# Engineering a minibinder against a Mycobacteriaceae AB hydrolase-1 domain-containing protein

Target sequence: MRGHGDGQPDSAGSTGDGDDFVGEGPWLHALTVRPREHGRGLDSGYLGTLLPMKPMEPTETVEYAPGRLADIYGDWSQPAVLLWHGMQTDARAAVGPLAGLLAERGAVVVAPDWNSHADDGGRGDLLASVDFVRKRATGAIVLVGWSLGGAAAAGLTIDAANHDVAIAHTVCLAGAFMAPDPISGRSPADMLSSAQIGSPFTLLHGLSDDAVPSTASREFAASLEQAGWQVDLVELAADHGSIAGAEYDPVADRYEPGRGDEARRMATEVADRIGATLRR

Starting minibinder, 68 residues: MTALERVRRQLKFARQLFKDEEVLVDNLKLIAESYDDLKLSYDSDGNPFYSNADGEIVAEVLIRPKKR

In silico complex, binder last:
Amino acid sequence: MRGHGDGQPDSAGSTGDGDDFVGEGPWLHALTVRPREHGRGLDSGYLGTLLPMKPMEPTETVEYAPGRLADIYGDWSQPAVLLWHGMQTDARAAVGPLAGLLAERGAVVVAPDWNSHADDGGRGDLLASVDFVRKRATGAIVLVGWSLGGAAAAGLTIDAANHDVAIAHTVCLAGAFMAPDPISGRSPADMLSSAQIGSPFTLLHGLSDDAVPSTASREFAASLEQAGWQVDLVELAADHGSIAGAEYDPVADRYEPGRGDEARRMATEVADRIGATLRR
Amino acid sequence: MTALERVRRQLKFARQLFKDEEVLVDNLKLIAESYDDLKLSYDSDGNPFYSNADGEIVAEVLIRPKKR
Repeated sequence: MRGHGDGQPDSAGSTGDGDDFVGEGPWLHALTVRPREHGRGLDSGYLGTLLPMKPMEPTETVEYAPGRLADIYGDWSQPAVLLWHGMQTDARAAVGPLAGLLAERGAVVVAPDWNSHADDGGRGDLLASVDFVRKRATGAIVLVGWSLGGAAAAGLTIDAANHDVAIAHTVCLAGAFMAPDPISGRSPADMLSSAQIGSPFTLLHGLSDDAVPSTASREFAASLEQAGWQVDLVELAADHGSIAGAEYDPVADRYEPGRGDEARRMATEVADRIGATLRR
Repeated sequence: MTALERVRRQLKFARQLFKDEEVLVDNLKLIAESYDDLKLSYDSDGNPFYSNADGEIVAEVLIRPKKR
């Protein structure tokens, strides 16, 4: 396993606007842009200015459970991705840039709000979001979890038989695997000794992660391997926010949708890696 | 961001995640293992702290009140 970045393209940071999510309206739809052949641009003399990453607007925002909102990107004819944000309460917006890029790669992406600070640690929200997607998906889902949501994604995957959900692949973004999974209350590694081997894992972790040390993913990958699970660990030139296409705002002490060139480039790379798991 | 600033951010995150003292302490060891020149120790009140290669205390984790 080689998680070290070779020569990445240099990028200059660029600033964009803050959250631009429009409230309501029947015309809130995902942008449909025909040309995605950027690799087929002009060769000679034109070095094309990369546009600042604009947050894709969700196709719709729905209640996945009473009073609990989810953003949906794309349409249900596509393979389904359930995308769980981290510990920050009701932070679906922070993963919006990644969700939009995934939808462009042929997924319907559901990004629910959930509240890890609720009395049940967010268990009810997370399970309700699984039920929402399971009832609408045409096949097994790809489960993606960021940070504490990564611990939850791992725990659910290990215990999937008890939750009546078919999971094709689980992707954890800087998973907080040392923490108890909000659904089971157990750390994911502790669940492995009694589990039947299930769907494969991909663990992505930033080498510059400023919240969860990358050794958390290394140790969980080793536990998965020892238990006979298929796992791919990829270490990237990212921090805790950029691994999910988000950026930390130190003044607000919260993660926001990523708008800079570094966050955009990393969101693109992460979306490509998740997109590769969409094959049935 | 410096390695020290990263450690302090990691400590802040760990304290937000973990209410169980034993789980928190295990995570502090995981942080120390991520750095070549960072050592985890405990003061007389039982509070963990990190020191650098020169023996200087660079971060403290207060899980019990200190007397002042």

The site centers on a target loop running from Ser208 to Pro213, where acidic Asp209 and Asp210 precede nonpolar Ala211, Val212 and Pro213. The binder's first helix lies along this loop and reaches target Met87 and Leu148. Its second helix meets target Met178, Pro213 and the helix bearing Thr215, Ala216 and Glu219.

All structures and binding effects here are computed and would need confirmation by experiment. Each design is made from, and compared with, the best so far, called the template.

## 1. R9L and K12R

In the binder's first helix, Arg9 forms a salt bridge with target Asp210 and touches Tyr248, while Lys12 has no steady partner. Placed in the template, these substitutions seem unfavorable to predicted binding. No reliable pose emerges, but leucine cannot form a salt bridge, which may contribute.

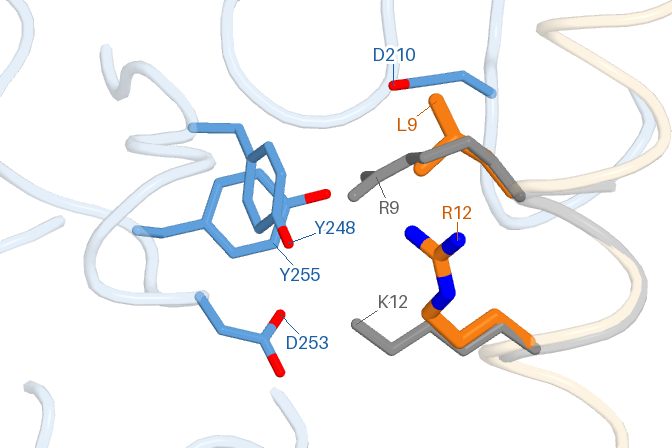
R9L and K12R overlaid on the template pose near target Asp210, Tyr248 and Asp253, with old side chains gray, new ones orange and target residues blue. Dashes in these pictures mark polar contacts in a single prediction; the description keeps to bonds found in a majority of the models.

## 2. F13Y and L30W

Binder Phe13 rests against target Met87, Ala211 and Val212, and binder Leu30 against target Thr215, Ala216 and Glu219. With both enlarged, binding is expected to be greatly reduced. The pose is uncertain; tyrosine's hydroxyl may suit the nonpolar patch poorly, or tryptophan may be too bulky.

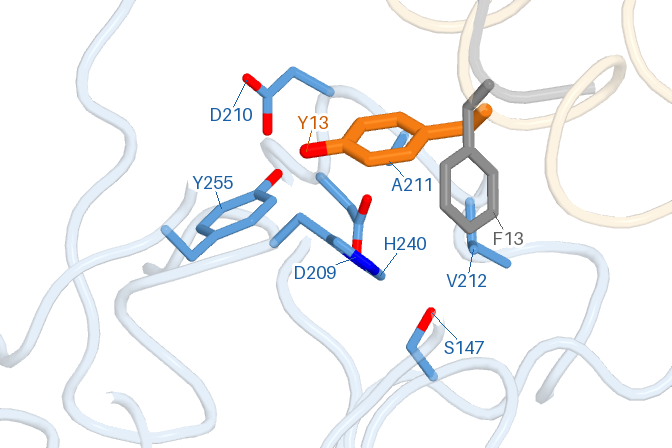
F13Y overlaid on the template pose near target Ala211 and Val212.

## 3. Q10R and F18L

Binder Gln10 hydrogen-bonds to the backbone of target Asp209, while Phe18, in a binder loop, touches target Met178 and Ala179. Owing to these substitutions, the modelled complex weakens sharply. The binder cannot be placed reliably. Arginine may be too long to reproduce glutamine's hydrogen bond.

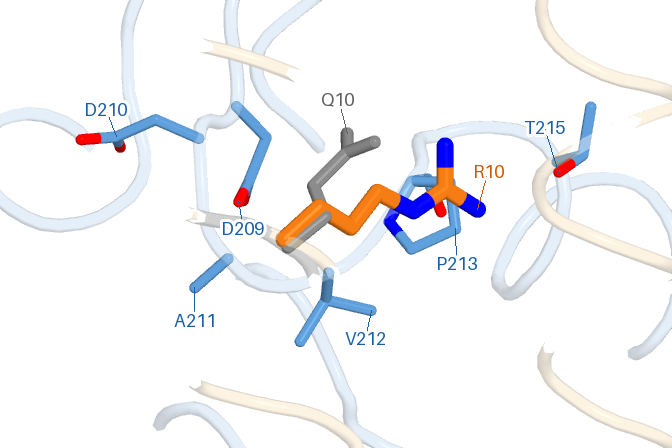
Q10R overlaid on the template pose near target Asp209 and Asp210.

## 4. Q10A and I31V

Binder Gln10 also lies against target Asp210 and Ala211, and binder Ile31 against target Pro213. In a word, the prediction is worse, and by a wide margin. The new contacts are uncertain, but shortening both side chains probably sacrifices a hydrogen bond and some packing.

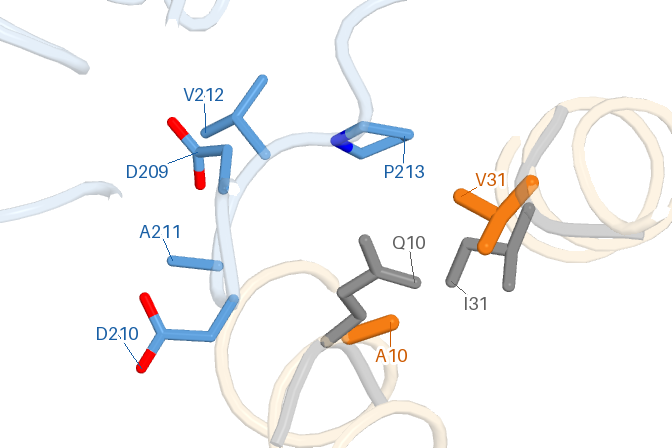
Q10A and I31V overlaid on the template pose along target Asp209 to Pro213.

## 5. R9K and F13L

These substitutions alter the binder's salt bridge to target Asp210 and its aromatic contact with target Met87, Ala211 and Val212. According to the structural model, they greatly decrease binding. No dependable pose results. Charge and hydrophobicity are conserved, so side-chain shape probably matters at one or both positions.

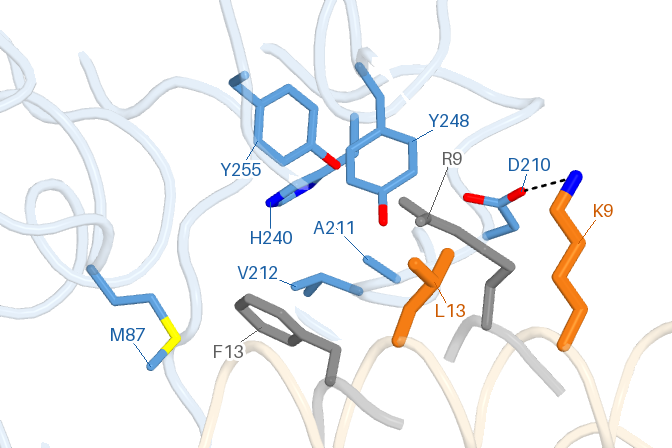
F13L and R9K with target Met87, Asp210 and Tyr248.

## 6. Q10R and L30I

Binder Gln10 holds the target's central loop, and binder Leu30 meets the adjoining target helix. In the template, this pair appears highly unfavorable to predicted binding. The pose is unresolved, though a second loss involving Q10R casts suspicion on the arginine.

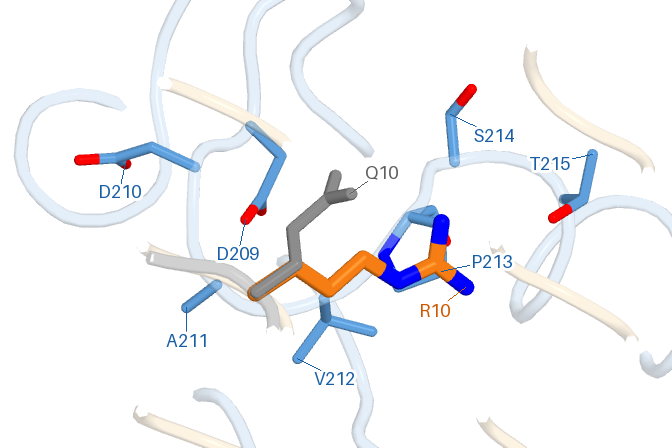
Q10R overlaid on the template pose along target Asp209 to Thr215.

## 7. R6E and L17V

In the first helix, binder Arg6 touches target Asp209 and Asp210, and binder Leu17 touches target Met87 and Leu148. With these substitutions applied, computed binding is much reduced. No clear arrangement emerges. The aspartates plausibly repel glutamate, and valine may fall short of its nonpolar partners.

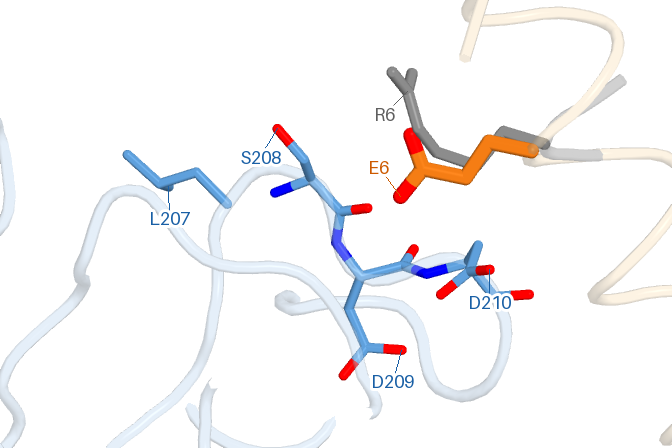
R6E overlaid on the template pose near target Asp209 and Asp210.

## 8. M1L and Q10I

Binder Met1 only grazes target Asp210, whereas binder Gln10 bonds to the target backbone. With this pair, the predicted complex weakens greatly. Its geometry is uncertain, but isoleucine's side chain cannot hydrogen-bond, and losing glutamine's bond could explain the alanine and arginine results too.

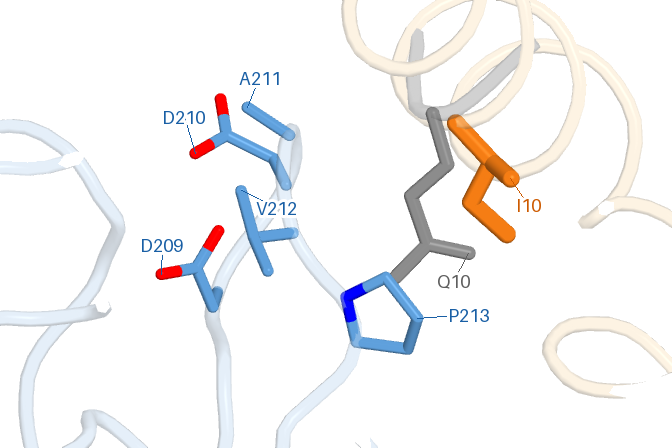
Q10I overlaid on the template pose near target Asp209 and Ala211.

## 9. R6W and F13I

Binder Arg6 lies beside the target's aspartate pair, and binder Phe13 covers the neighboring nonpolar patch. The predicted verdict is much worse. There is no trustworthy pose to inspect; losing the positive charge, the flat ring at position 13, or both may be responsible.

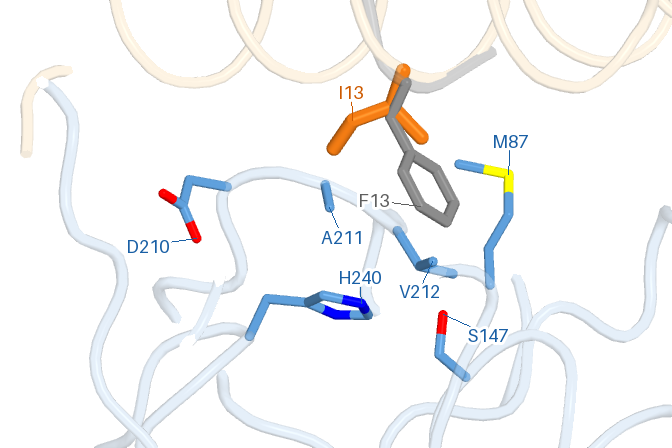
F13I overlaid on the template pose near target Met87, Ala211 and Val212.

## 10. N27F and K66R

Asn27, in the binder's second helix, touches target Met178, while binder loop residue Lys66 has no steady contact. According to the structural model, these substitutions greatly increase binding, and the design becomes the template.

The pose shifts: binder Phe27 spans target Met178 and Pro213, and binder Val23 meets target Pro180. Since binder Arg66 stays unengaged, the ring's burial between nonpolar residues is the likelier cause, although it is not tested alone.

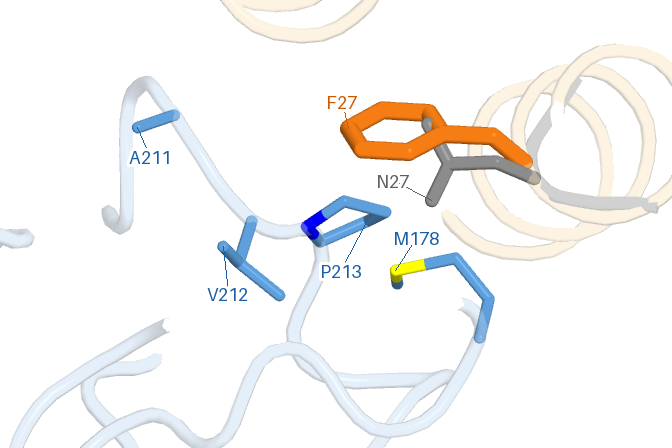
N27F near target Met178 and Pro213, with the old binder overlaid on the new pose.

## 11. R6K and R15V

In the new template, binder Arg6 touches target Asp209 and Asp210, and binder Arg15, on the same helix, touches target Leu28. These substitutions seem strongly unfavorable to predicted binding.

Binder Lys6 merely brushes target Ser208 and Asp210, while binder Val15 meets target Trp27 and Leu28. Target Pro213 exchanges binder Ile31 for Gln10, and binder Ser34 hydrogen-bonds to target Thr215. A looser hold on the acidic loop may outweigh the gains.

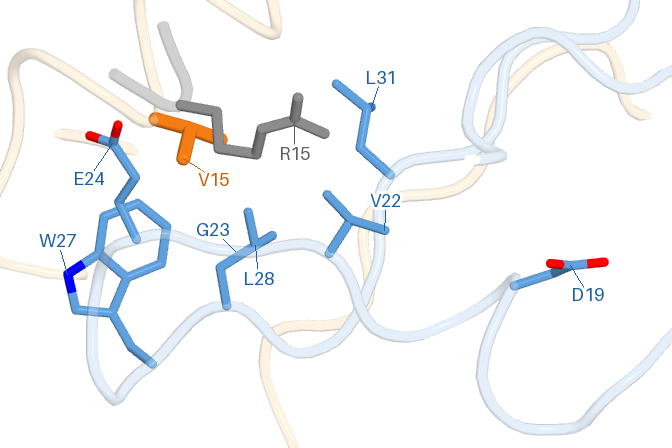
R15V with target Trp27 and Leu28.

## 12. F18L and R64K

Binder loop residues Phe18 and Arg64 both lack steady target contacts in this template. With the substitutions applied, binding is expected to be roughly maintained, and the template is kept. In a shifted pose, binder Leu18 reaches target Ala179 and binder Arg8 reaches target Phe21, without evident benefit.

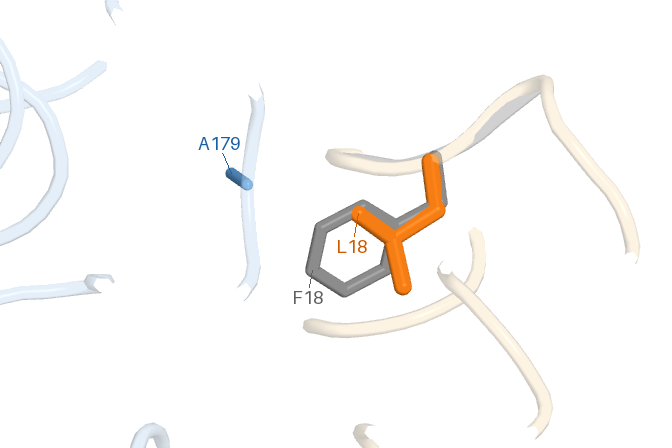
F18L near target Ala179, with the old binder overlaid on the new pose.

## 13. S34L and I57Q

Ser34, in the binder's second helix, skims target Pro213 and Thr215; binder loop residue Ile57 has no steady partner. Owing to these substitutions, the modelled complex weakens.

Binder Leu34 packs against both target residues, and binder Arg6 and Gln10 gain contacts, but the pose shifts and binder Leu17 loses target Ala179. The added bulk may improve local packing at a cost elsewhere.

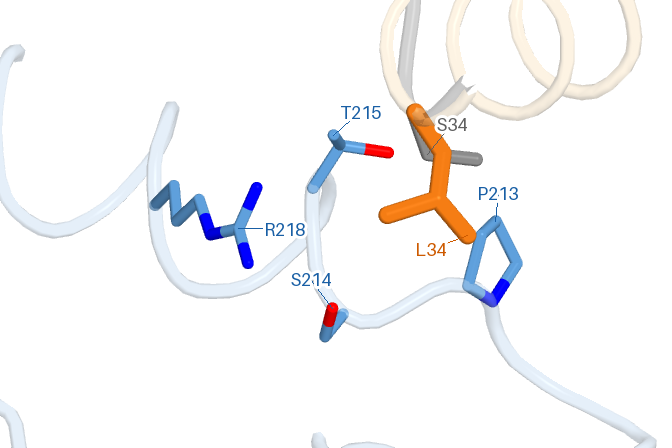
S34L near target Pro213 and Thr215, with the old binder overlaid on the new pose.

## 14. F18I and L62E

Binder Phe18 has no steady partner, and binder loop residue Leu62 lightly touches target Trp27. In a word, the prediction is better, and both substitutions join the template.

The pose shifts, binder Ile18 meets target Ala179, and binder Glu62 makes no lasting contact. Binder Arg6 gains a hydrogen bond to the backbone of target Ser208, while binder Val23 leaves target Pro180. Leucine at position 18 also reached Ala179, so that contact alone does not explain the gain.

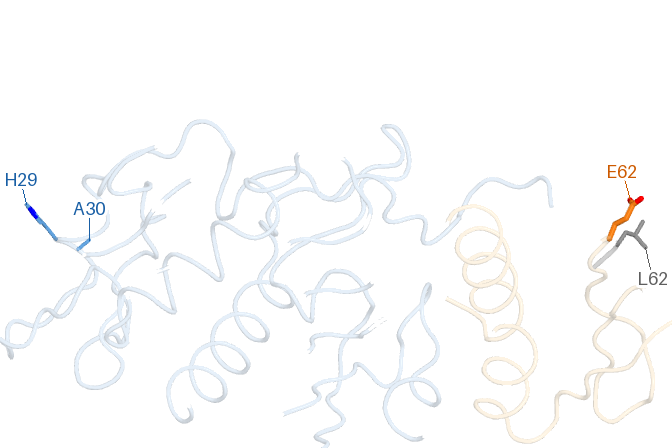
L62E with target His29 and Ala30.

## 15. Q16R and S34E

Binder Gln16, in the first helix, rests on target Met87, and binder Ser34 skims target Pro213 and Thr215. According to the structural model, the pair leaves binding essentially unaffected, so the template stands.

Binder Arg16 keeps Met87 and forms salt bridges with target Asp19 and Asp253. Binder Glu34 touches target Pro213 and hydrogen-bonds to Ser214. However, the shifted pose loses the bond from binder Arg6 to target Ser208. That loss and the cost of desolvating charges may cancel the gains.

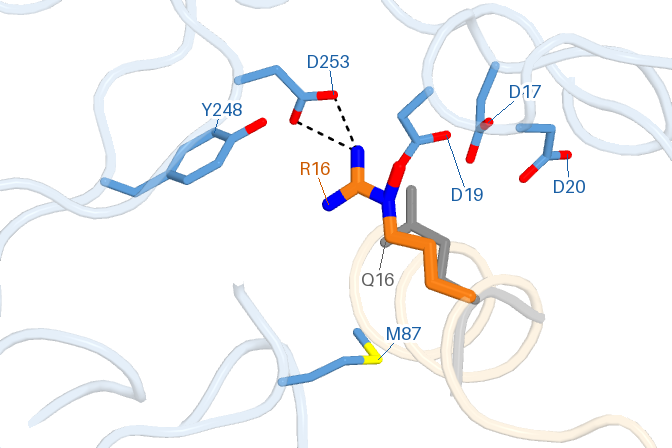
Q16R near target Asp19, Met87 and Asp253, with the old binder overlaid on the new pose.

## 16. F13L and L30F

Binder Phe13 covers target Met87, Ala211 and Val212. Binder Leu30 contacts target Met178, Thr215, Ala216 and Glu219, and its backbone hydrogen-bonds to Thr215. These substitutions appear highly unfavorable to predicted binding.

In a different pose, binder Leu13 retains only target Ala211, and binder Phe30 touches only target Pro213. The original shapes probably fit in a way that hydrophobicity alone cannot replace.

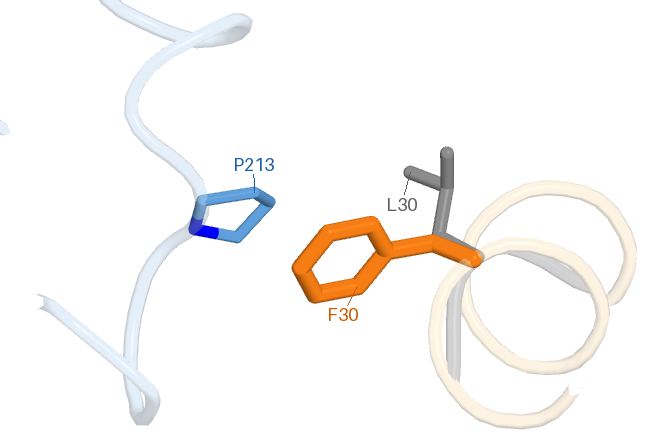
L30F near target Pro213, with the old binder overlaid on the new pose.

## 17. K12R and L17S

Binder Lys12 now forms a salt bridge with target Asp253, and binder Leu17 touches target Met87, Leu148 and Ala179. With both replaced, computed binding is reduced.

The binder sits differently, its Arg12 lacking a steady partner and its Ser17 keeping only target Met87. Lost nonpolar packing, the lost salt bridge, or both probably account for the decline.

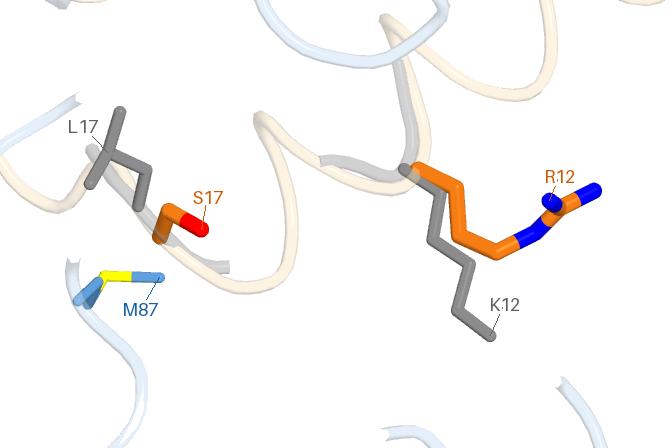
L17S and K12R with target Met87, the old binder overlaid on the new pose.

## What the target wants from a binder

The best design overall is design 14, which carries F18I, N27F, L62E and K66R. Its interface is modelled confidently, and it is predicted to bind far better than the start.

Final sequence: MTALERVRRQLKFARQLIKDEEVLVDFLKLIAESYDDLKLSYDSDGNPFYSNADGEIVAEVEIRPRKR

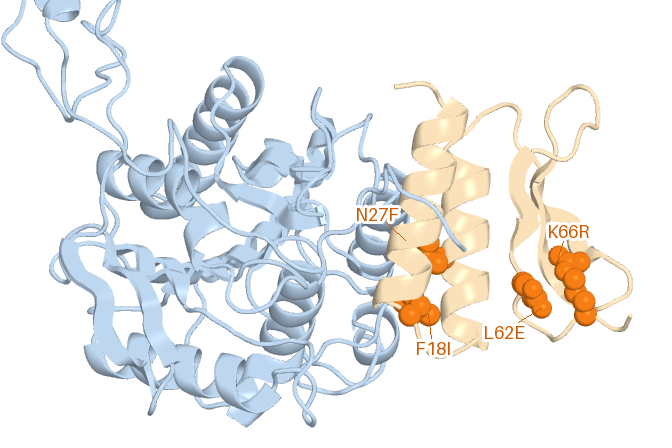
The final complex, with the target pale blue, the binder pale orange and substituted side chains as orange spheres.

The predictions favor a first helix that meets the target's acidic loop with Arg6 and Arg9 and bonds to its backbone through Gln10. Farther along, binder Phe13 and Leu17 supply nonpolar shapes for the patch around target Met87, and binder Lys12 pairs with target Asp253. On the second helix, they favor an aromatic ring at position 27 spanning target Met178 and Pro213, supported by binder Leu30 and Ile31.

They disfavor replacing binder Gln10, reshaping Phe13 or Leu30, shrinking Leu17, or exchanging Arg6 or Arg9, even for lysine. Extra contacts from binder positions 16 and 34 bring no predicted net gain. Because every substitution is tested with a partner, these preferences for individual positions remain inferences.